Designing a minibinder against a DUF3781 protein

A tyrosine lies on a strand of the target, the only aromatic residue in a site rich in lysine, arginine and aliphatic side chains. The target is a DUF3781 domain-containing protein from Flavobacteriales, and a 76-residue minibinder meets it with two helices. All structures and binding verdicts here are computed predictions, untested by experiment.

Target sequence: MNIDKTKILNNICYTELVYNRINKKLKSNLTKSEIETMLFDIINETREKFFQKIGKNFYISNTENNIRITINSYTYRIITVDRITKIENKLIKDK

Starting binder: MSLKEKIEAVKKEMEEQFDKFDDKMQKLEKKGAKDPKVFKEMKKENDKYEKKQNKLFARLLELQAELKEEEKKKNQ

The predicted pose of the binder on its target:
Amino acid sequence: MNIDKTKILNNICYTELVYNRINKKLKSNLTKSEIETMLFDIINETREKFFQKIGKNFYISNTENNIRITINSYTYRIITVDRITKIENKLIKDK
Amino acid sequence: MSLKEKIEAVKKEMEEQFDKFDDKMQKLEKKGAKDPKVFKEMKKENDKYEKKQNKLFARLLELQAELKEEEKKKNQ
Repeated sequence: MNIDKTKILNNICYTELVYNRINKKLKSNLTKSEIETMLFDIINETREKFFQKIGKNFYISNTENNIRITINSYTYRIITVDRITKIENKLIKDK
Repeated sequence: MSLKEKIEAVKKEMEEQFDKFDDKMQKLEKKGAKDPKVFKEMKKENDKYEKKQNKLFARLLELQAELKEEEKKKNQ
């Protein structure tokens, strides 16, 4: 089953706690609006072949920005982000 | 075990670890987000979950790359 990028982009939502978690993980100091714009743009530019549904979550791997985004597939809530290591980045690009 | 079976086993473990984490977080939220002790425990559980998920995802990527290489050899 193909994961629908447009549905994800139209329904992304955030909890209050996730913004500080995202800044901590990325070692950044972005505002809530800047985080929302950044993640929207990253998801939009990521090809759907790099989306995986595992259990209840979508995992979106973006090699250009070295970010993996975890989104709940039922609520479209951003769960977390993670940096992708250089080794992981090579593995993803070879897919 | 085949590469496809190993991949599915990792995905199942990732699903199980998320479900456990999600259940713990829901229970902590019910205890009260206002309690500093509860908030500290939520952060601890989140850090543990992220460490385990990052490890599992790295293994998943390794297996998926191996499977793709195996499939390339079959198509030559």

The binder's first helix lies against target residues from Ile54 to Tyr59. Its second runs from the target helix bearing Arg21, Lys24 and Lys25, across the strands, to the helix bearing Glu88 and Leu91. Each design mutates the baseline, meaning the best binder so far.

1. Asp19→Gln replaces a salt bridge partner of target Lys56, and Lys68→Asn shortens a side chain hydrogen-bonded to the backbone of target Asp94 and Lys95. The predicted binding verdict: worsened. Gln19 keeps a hydrogen bond to Lys56, while Asn68 merely rests against Lys95. The lost charge pair may be the cost, and the starting binder remains the baseline.

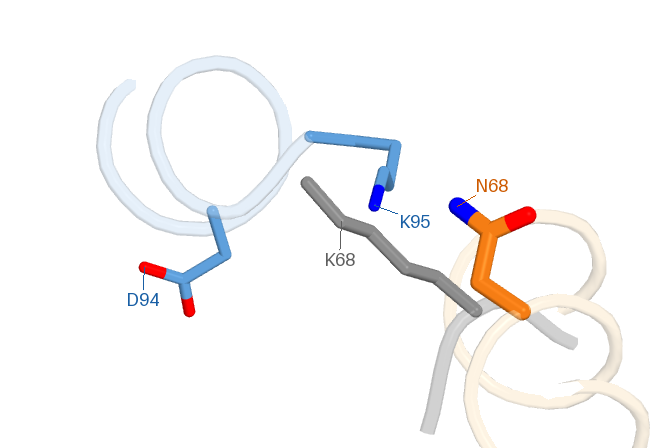
Binder Lys68→Asn, with the old side chain gray, the new one orange, and target Asp94 and Lys95 blue. Here and below, any dashes link polar atoms that lie close in one sampled model; the description keeps to bonds found in a majority of the models.

2. Three mutations fall on the second helix: Phe39→Tyr against target Leu17, Lys52→Ile with no regular partner, and Ala58→His against target Glu88. Predicted binding improves, and all three are carried forward. His58 adds a hydrogen bond to Glu88, while Tyr39 and Ile52 make no lasting contact in this model. That bond is a plausible reason, though no mutation is tested alone.

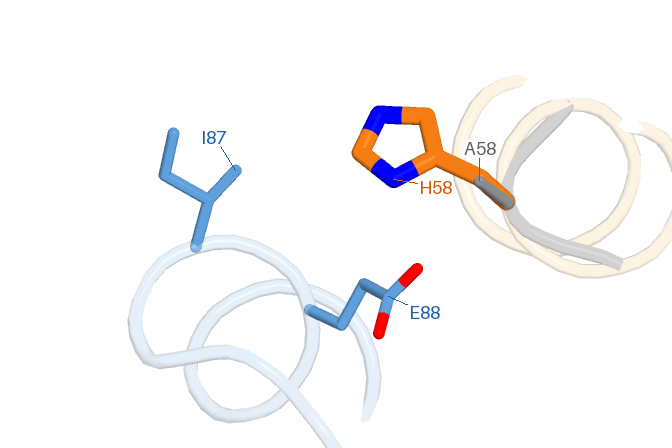
Binder Ala58→His beside target Ile87 and Glu88.

3. His58→Phe changes the residue bonded to target Glu88, and Glu62→Asp shortens one that grazes target Leu91. This variant is predicted to bind far less strongly than the baseline. Phe58 lies against target Ile87, Glu88 and Leu91, and Asp62 stays marginal. Phenylalanine cannot donate histidine's hydrogen bond, and broader packing may be a poor substitute.

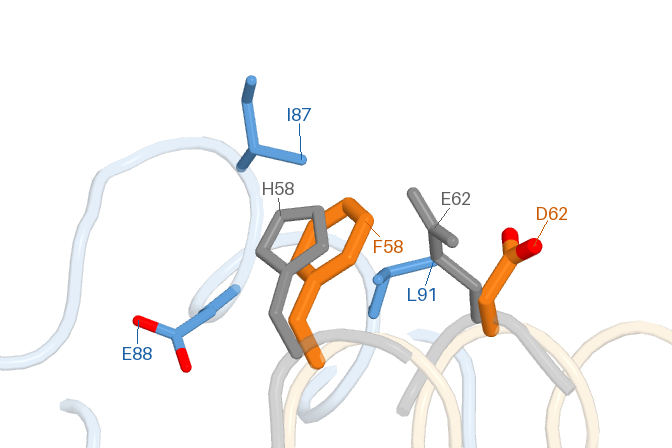
Binder His58→Phe and Glu62→Asp with target Ile87, Glu88 and Leu91.

4. Lys11→Tyr alters a contact with target Ile54, Met25→Tyr a faint one with target Arg21, and Phe57→Gln removes a ring lying against target Tyr59 and Arg68. The computed verdict: greatly worsened. The binder cannot be placed reliably, so its new contacts are unknown. Losing the central ring is one reasonable suspect.

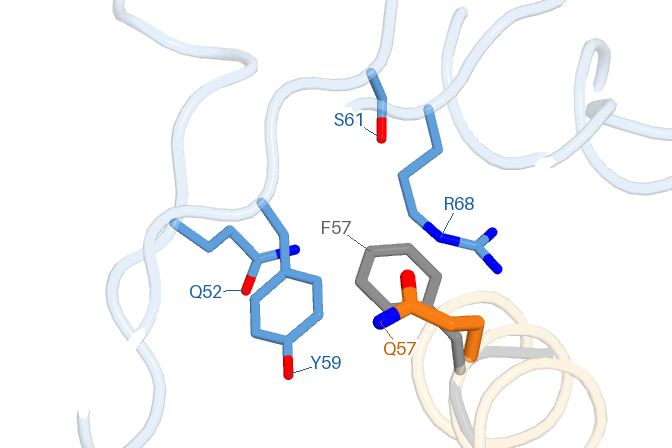
Binder Phe57→Gln, laid onto the baseline's pose, with target Gln52, Tyr59, Ser61 and Arg68.

5. Lys11→Arg keeps the charge beside target Ile54, while Ala33→Ser, in the binder's loop, and Glu62→Asp alter residues that brush target Leu17 and Leu91 respectively. Expected binding is sharply reduced. Again no trustworthy placement emerges, and the earlier contacts do not explain why such conservative mutations cost so much.

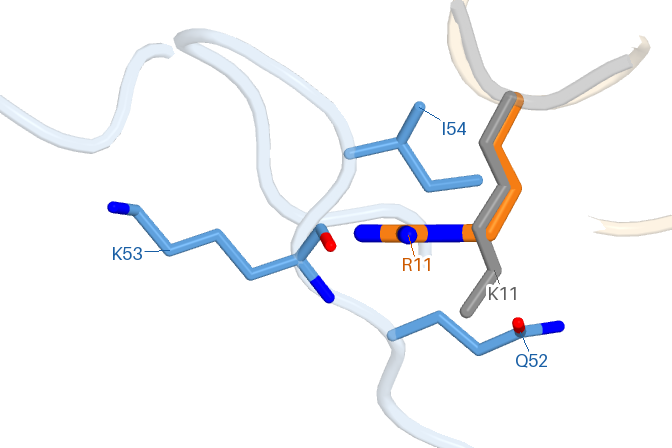
Binder Lys11→Arg, laid onto the baseline's pose, with target Gln52, Lys53 and Ile54.

6. Asn46→Asp adds charge where the binder meets target Arg21, and Gln53→Trp enlarges a residue just reaching target Tyr59. In the model, this variant binds less strongly than the baseline. Asp46 forms salt bridges with target Lys24 and Lys25, and Trp53 lies against target Tyr59 and Arg68. However, binder Phe57 leaves Tyr59 and binder His58 loses its bond to target Glu88, so disturbed neighbours may outweigh the gains.

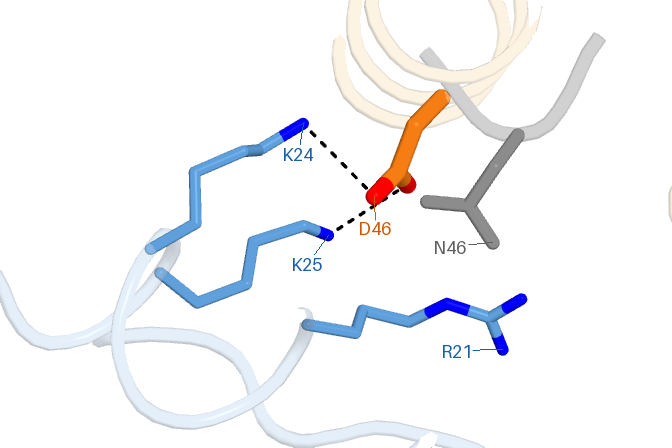
Binder Asn46→Asp with target Arg21, Lys24 and Lys25.

7. Lys43→Glu reverses a positive charge close to target Lys24, and Lys68→Ala trims a residue resting on target Lys95. The predicted verdict: improved, and both mutations join the baseline. Glu43 forms a salt bridge with Lys24, and Ala68 still reaches Lys95. Relieving the repulsion between two lysines is the likeliest explanation, although the alanine may contribute.

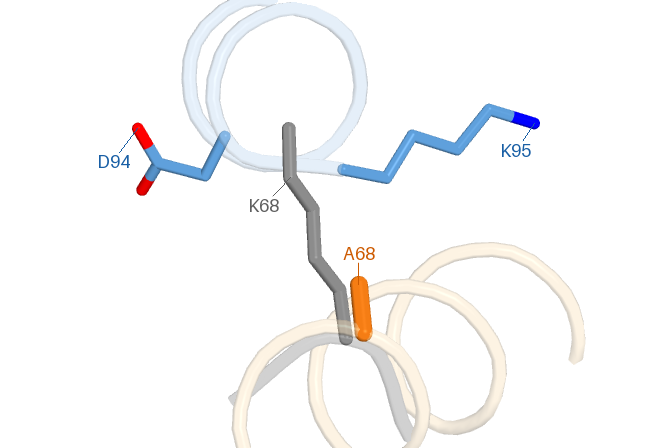
Binder Lys68→Ala beside target Asp94 and Lys95.

8. Phe57→Tyr adds a hydroxyl to the ring on target Tyr59 and Arg68, His58→Phe replaces the partner of target Glu88, and Leu61→Met alters packing against target Glu88, Leu91 and Ile92. Modelled binding is reduced. Tyr57 gains hydrogen bonds to target Gln52 and Ser61, and Met61 keeps leucine's neighbours. Phe58 again trades the Glu88 bond for packing, which may explain the decline.

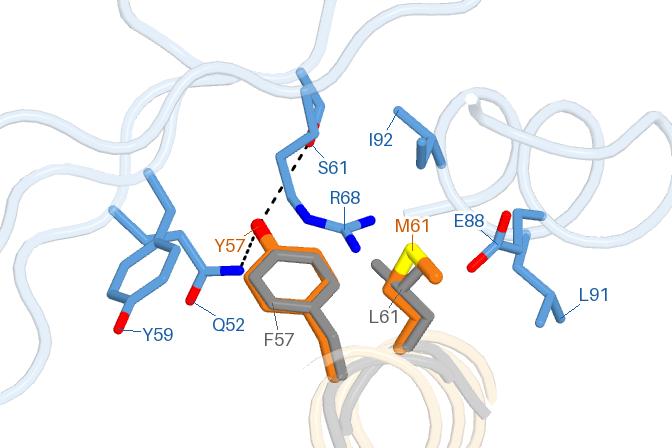
Binder Phe57→Tyr and Leu61→Met with target Gln52, Tyr59, Ser61, Arg68, Glu88, Leu91 and Ile92.

9. Ala33→Glu changes a glancing contact with target Leu17, Asp47→Pro replaces a salt bridge partner of target Lys24, and Phe57→Gln replaces the ring on target Tyr59 and Arg68. This variant is expected to bind much less strongly than the baseline. Glu33 and Pro47 have no stable partners, and Gln57 retains only Arg68. Proline lacks the backbone amide hydrogen a helix uses, so helix distortion may compound the lost contacts.

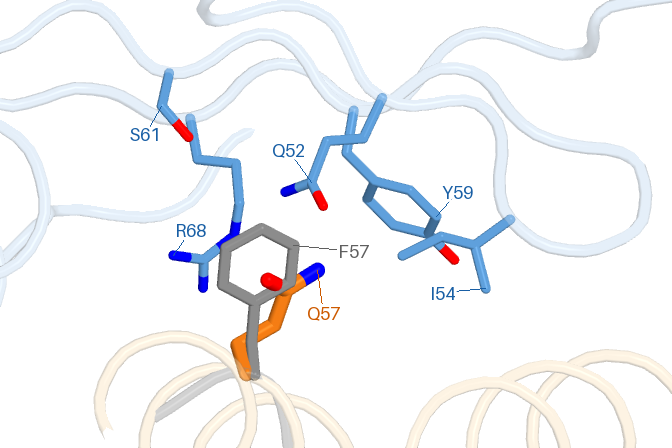
Binder Phe57→Gln with target Gln52, Ile54, Tyr59, Ser61 and Arg68.

10. Lys11→Glu reverses the charge beside target Ile54, and His58→Asn puts an amide in place of the ring bonded to target Glu88. The modelled verdict: greatly worsened. Both residues still touch their partners, but the hydrogen bond disappears and binder Ala68 leaves target Lys95. The missing bond may matter, as may Lys11 itself, whose replacements have all accompanied large losses that its packing does not explain.

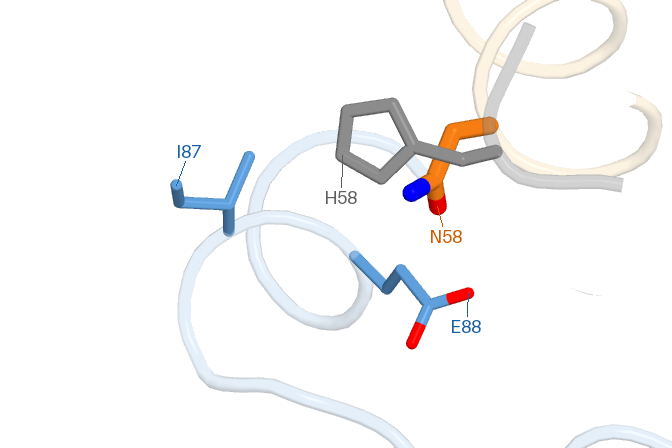
Binder His58→Asn beside target Ile87 and Glu88.

11. Tyr39→Gly removes a ring that now rests on target Leu17, Glu43→Gln neutralises the partner of target Lys24, and Leu61→Phe enlarges the residue against target Glu88, Leu91 and Ile92. Predicted binding is reduced. Gly39 loses contact, Gln43 keeps only a hydrogen bond, and Phe61 leaves Glu88. Binder Asp47 also loses its salt bridge and binder His58 its hydrogen bond, suggesting that the cost is spread along the helix.

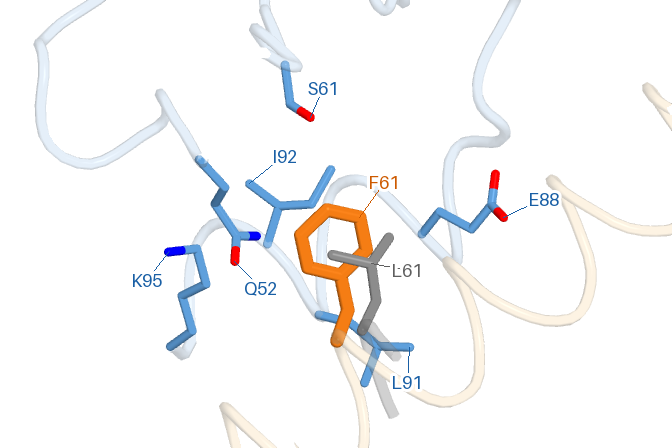
Binder Leu61→Phe with target Gln52, Ser61, Glu88, Leu91, Ile92 and Lys95.

12. Asp19→Ile replaces the salt bridge partner of target Lys56, Gln53→Phe a residue now hydrogen-bonded to target Tyr59, and Ala65→Ile a small one on target Leu91. By prediction, this variant binds less strongly than the baseline. Phe53 meets target Tyr59 and Arg68, and Ile65 extends to target Asp94 and Lys95. Ile19 has no regular partner, however, and binder Asp47 loses its bridge to target Lys24. The added packing apparently fails to repay the lost charge pairs.

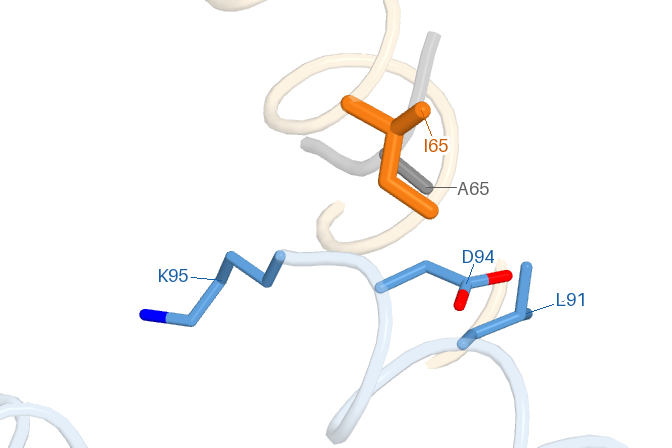
Binder Ala65→Ile with target Leu91, Asp94 and Lys95.

13. Phe57→Tyr, over target Tyr59 and Arg68, comes with His58→Ile, at the bond to target Glu88, and Glu62→Trp, at the edge of target Leu91. The computed verdict: worsened. Tyr57 keeps its packing, reaches target Ile54 and bonds to target Gln52, while Trp62 settles on Leu91. Ile58 touches Glu88 but cannot bond to it, which again points to the value of histidine.

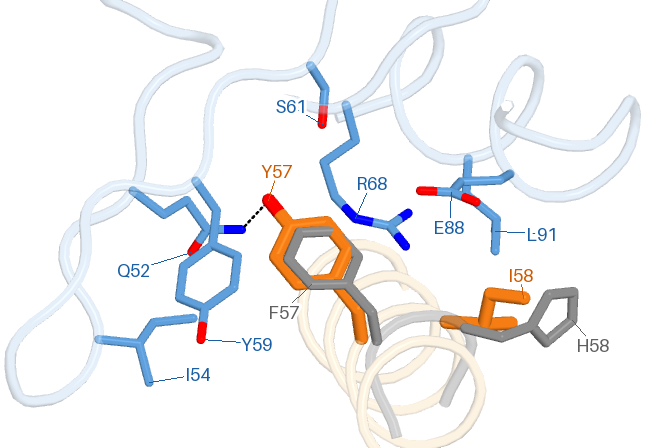
Binder Phe57→Tyr and His58→Ile with target residues including Gln52, Ile54, Tyr59, Arg68 and Glu88.

14. Asp22→Asn changes a residue without a regular partner, and Glu62→Phe one that skims target Leu91. Glu50→Arg reverses a charge that pairs with target Lys25 but lies near target Asp82. Expected binding is sharply reduced. Asn22 stays free, Phe62 contacts Leu91, and Arg50 bridges to Asp82 while crowding the like-charged Lys25. The two pairings look unequal, perhaps because that target helix already carries so much positive charge.

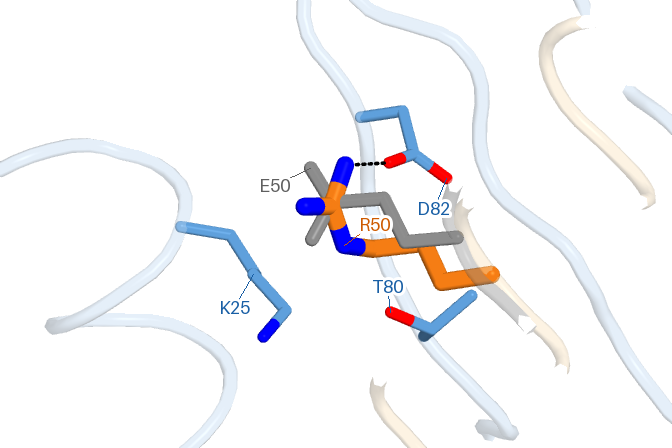
Binder Glu50→Arg with target Lys25, Thr80 and Asp82.

15. Met14→Trp enlarges a residue on target Ile54, Glu62→Leu alters the light touch on target Leu91, and Gln64→Asp replaces a residue hydrogen-bonded to target Gln52 and Lys95. This variant is predicted to bind about as strongly as the baseline, which is retained. Trp14 adds packing and a hydrogen bond with target Tyr59, Leu62 meets Leu91, and Asp64 bridges to Lys95. The Gln52 bond goes and binder Phe57 leaves Tyr59, so gains and losses may cancel.

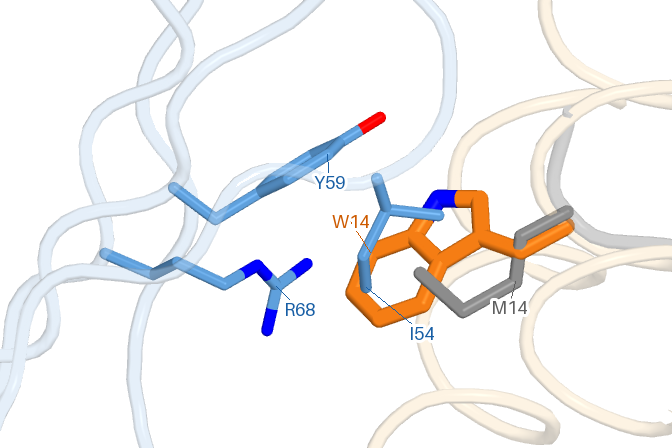
Binder Met14→Trp with target Ile54, Tyr59 and Arg68.

16. Phe18→Trp enlarges the ring on target Asn57, Asn46→Gln lengthens the residue against target Arg21, and Gln53→Asp makes the hydrogen-bonding partner of target Tyr59 acidic. The predicted verdict: improved, and all three enter the baseline. Trp18 spans target Lys56, Asn57 and Ile79, Gln46 adds a hydrogen bond to the backbone of Ile79, and Asp53 both bonds to and lies against Tyr59. Each keeps its old partner while adding contact, which may explain their joint success.

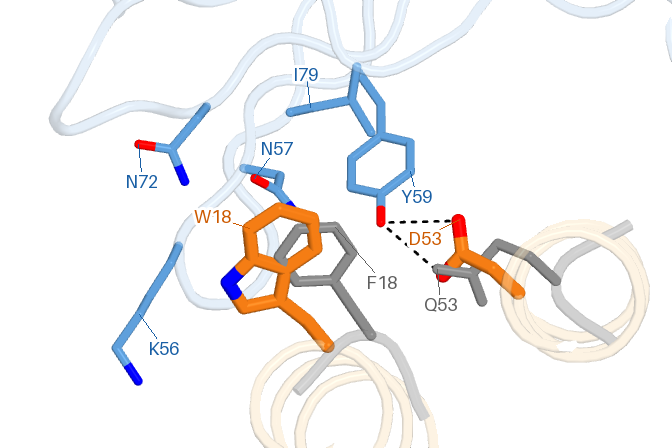
Binder Phe18→Trp and Gln53→Asp with target Lys56, Asn57, Tyr59, Asn72 and Ile79.

17. Glu43→Trp replaces an acid now paired with target Arg21, Asp53→Tyr the partner of target Tyr59, and Asn54→Gln a residue hydrogen-bonded to target Arg68 and Asp82. Modelled binding is essentially unchanged, and the baseline stands. Trp43 lies along target Asn20, Arg21 and Lys24. Tyr53 rests on Tyr59 and bonds to target Arg68, Thr70 and Asp82, while Gln54 keeps only Asp82. These gains probably offset the surrendered polar contacts and reduced packing against target Ile54.

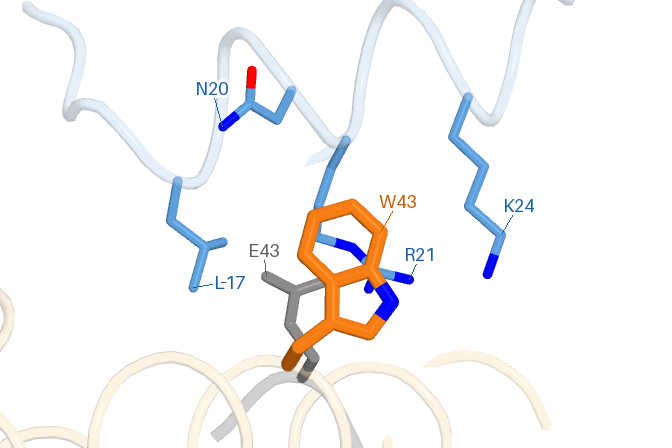
Binder Glu43→Trp with target Leu17, Asn20, Arg21 and Lys24.

The best binder overall is design 16, predicted to bind far better than the start. It carries Phe18→Trp, Phe39→Tyr, Lys43→Glu, Asn46→Gln, Lys52→Ile, Gln53→Asp, Ala58→His and Lys68→Ala.

Final binder: MSLKEKIEAVKKEMEEQWDKFDDKMQKLEKKGAKDPKVYKEMEKEQDKYEKIDNKLFHRLLELQAELAEEEKKKNQ

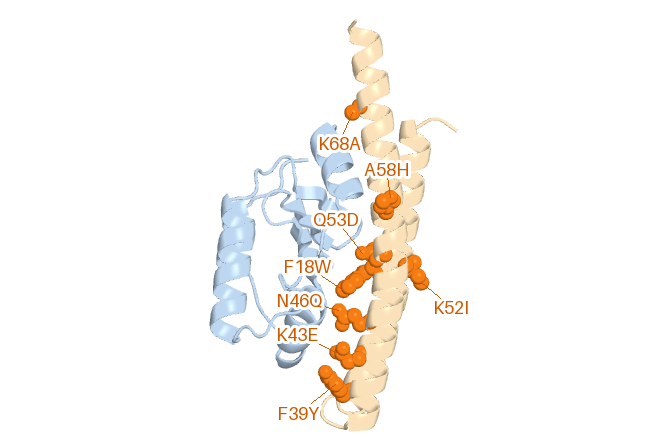
The final complex, with the target pale blue, the binder pale orange and the side chains that differ from the start as orange spheres.

Because mutations always come in groups, each positional preference is an inference. At the centre, the predictions favor binder Phe57 against target Ile54, Tyr59 and Arg68, with an aliphatic Leu61 against target Leu91 and Ile92. They also favor a broad ring at binder position 18 and a long amide at 46, both reaching target Ile79, and an aspartate at 53 that bonds to target Tyr59. The most consistent polar feature is binder His58, hydrogen-bonded to target Glu88.

Around that centre, the predictions favor acids facing the target's positive charges: binder Glu15 and Asp19 toward target Lys56, and binder Glu43, Asp47 and Glu50 toward target Arg21, Lys24 and Lys25. At binder position 43, escaping repulsion may matter most, since tryptophan appears tolerated too.

The predictions argue against positive charge at binder positions 43 and 50, glutamine at 57, aspartate at 62, proline or glycine in the second helix, and replacing Lys11 or His58. They favor added contacts chiefly when the established hydrogen bonds and salt bridges survive.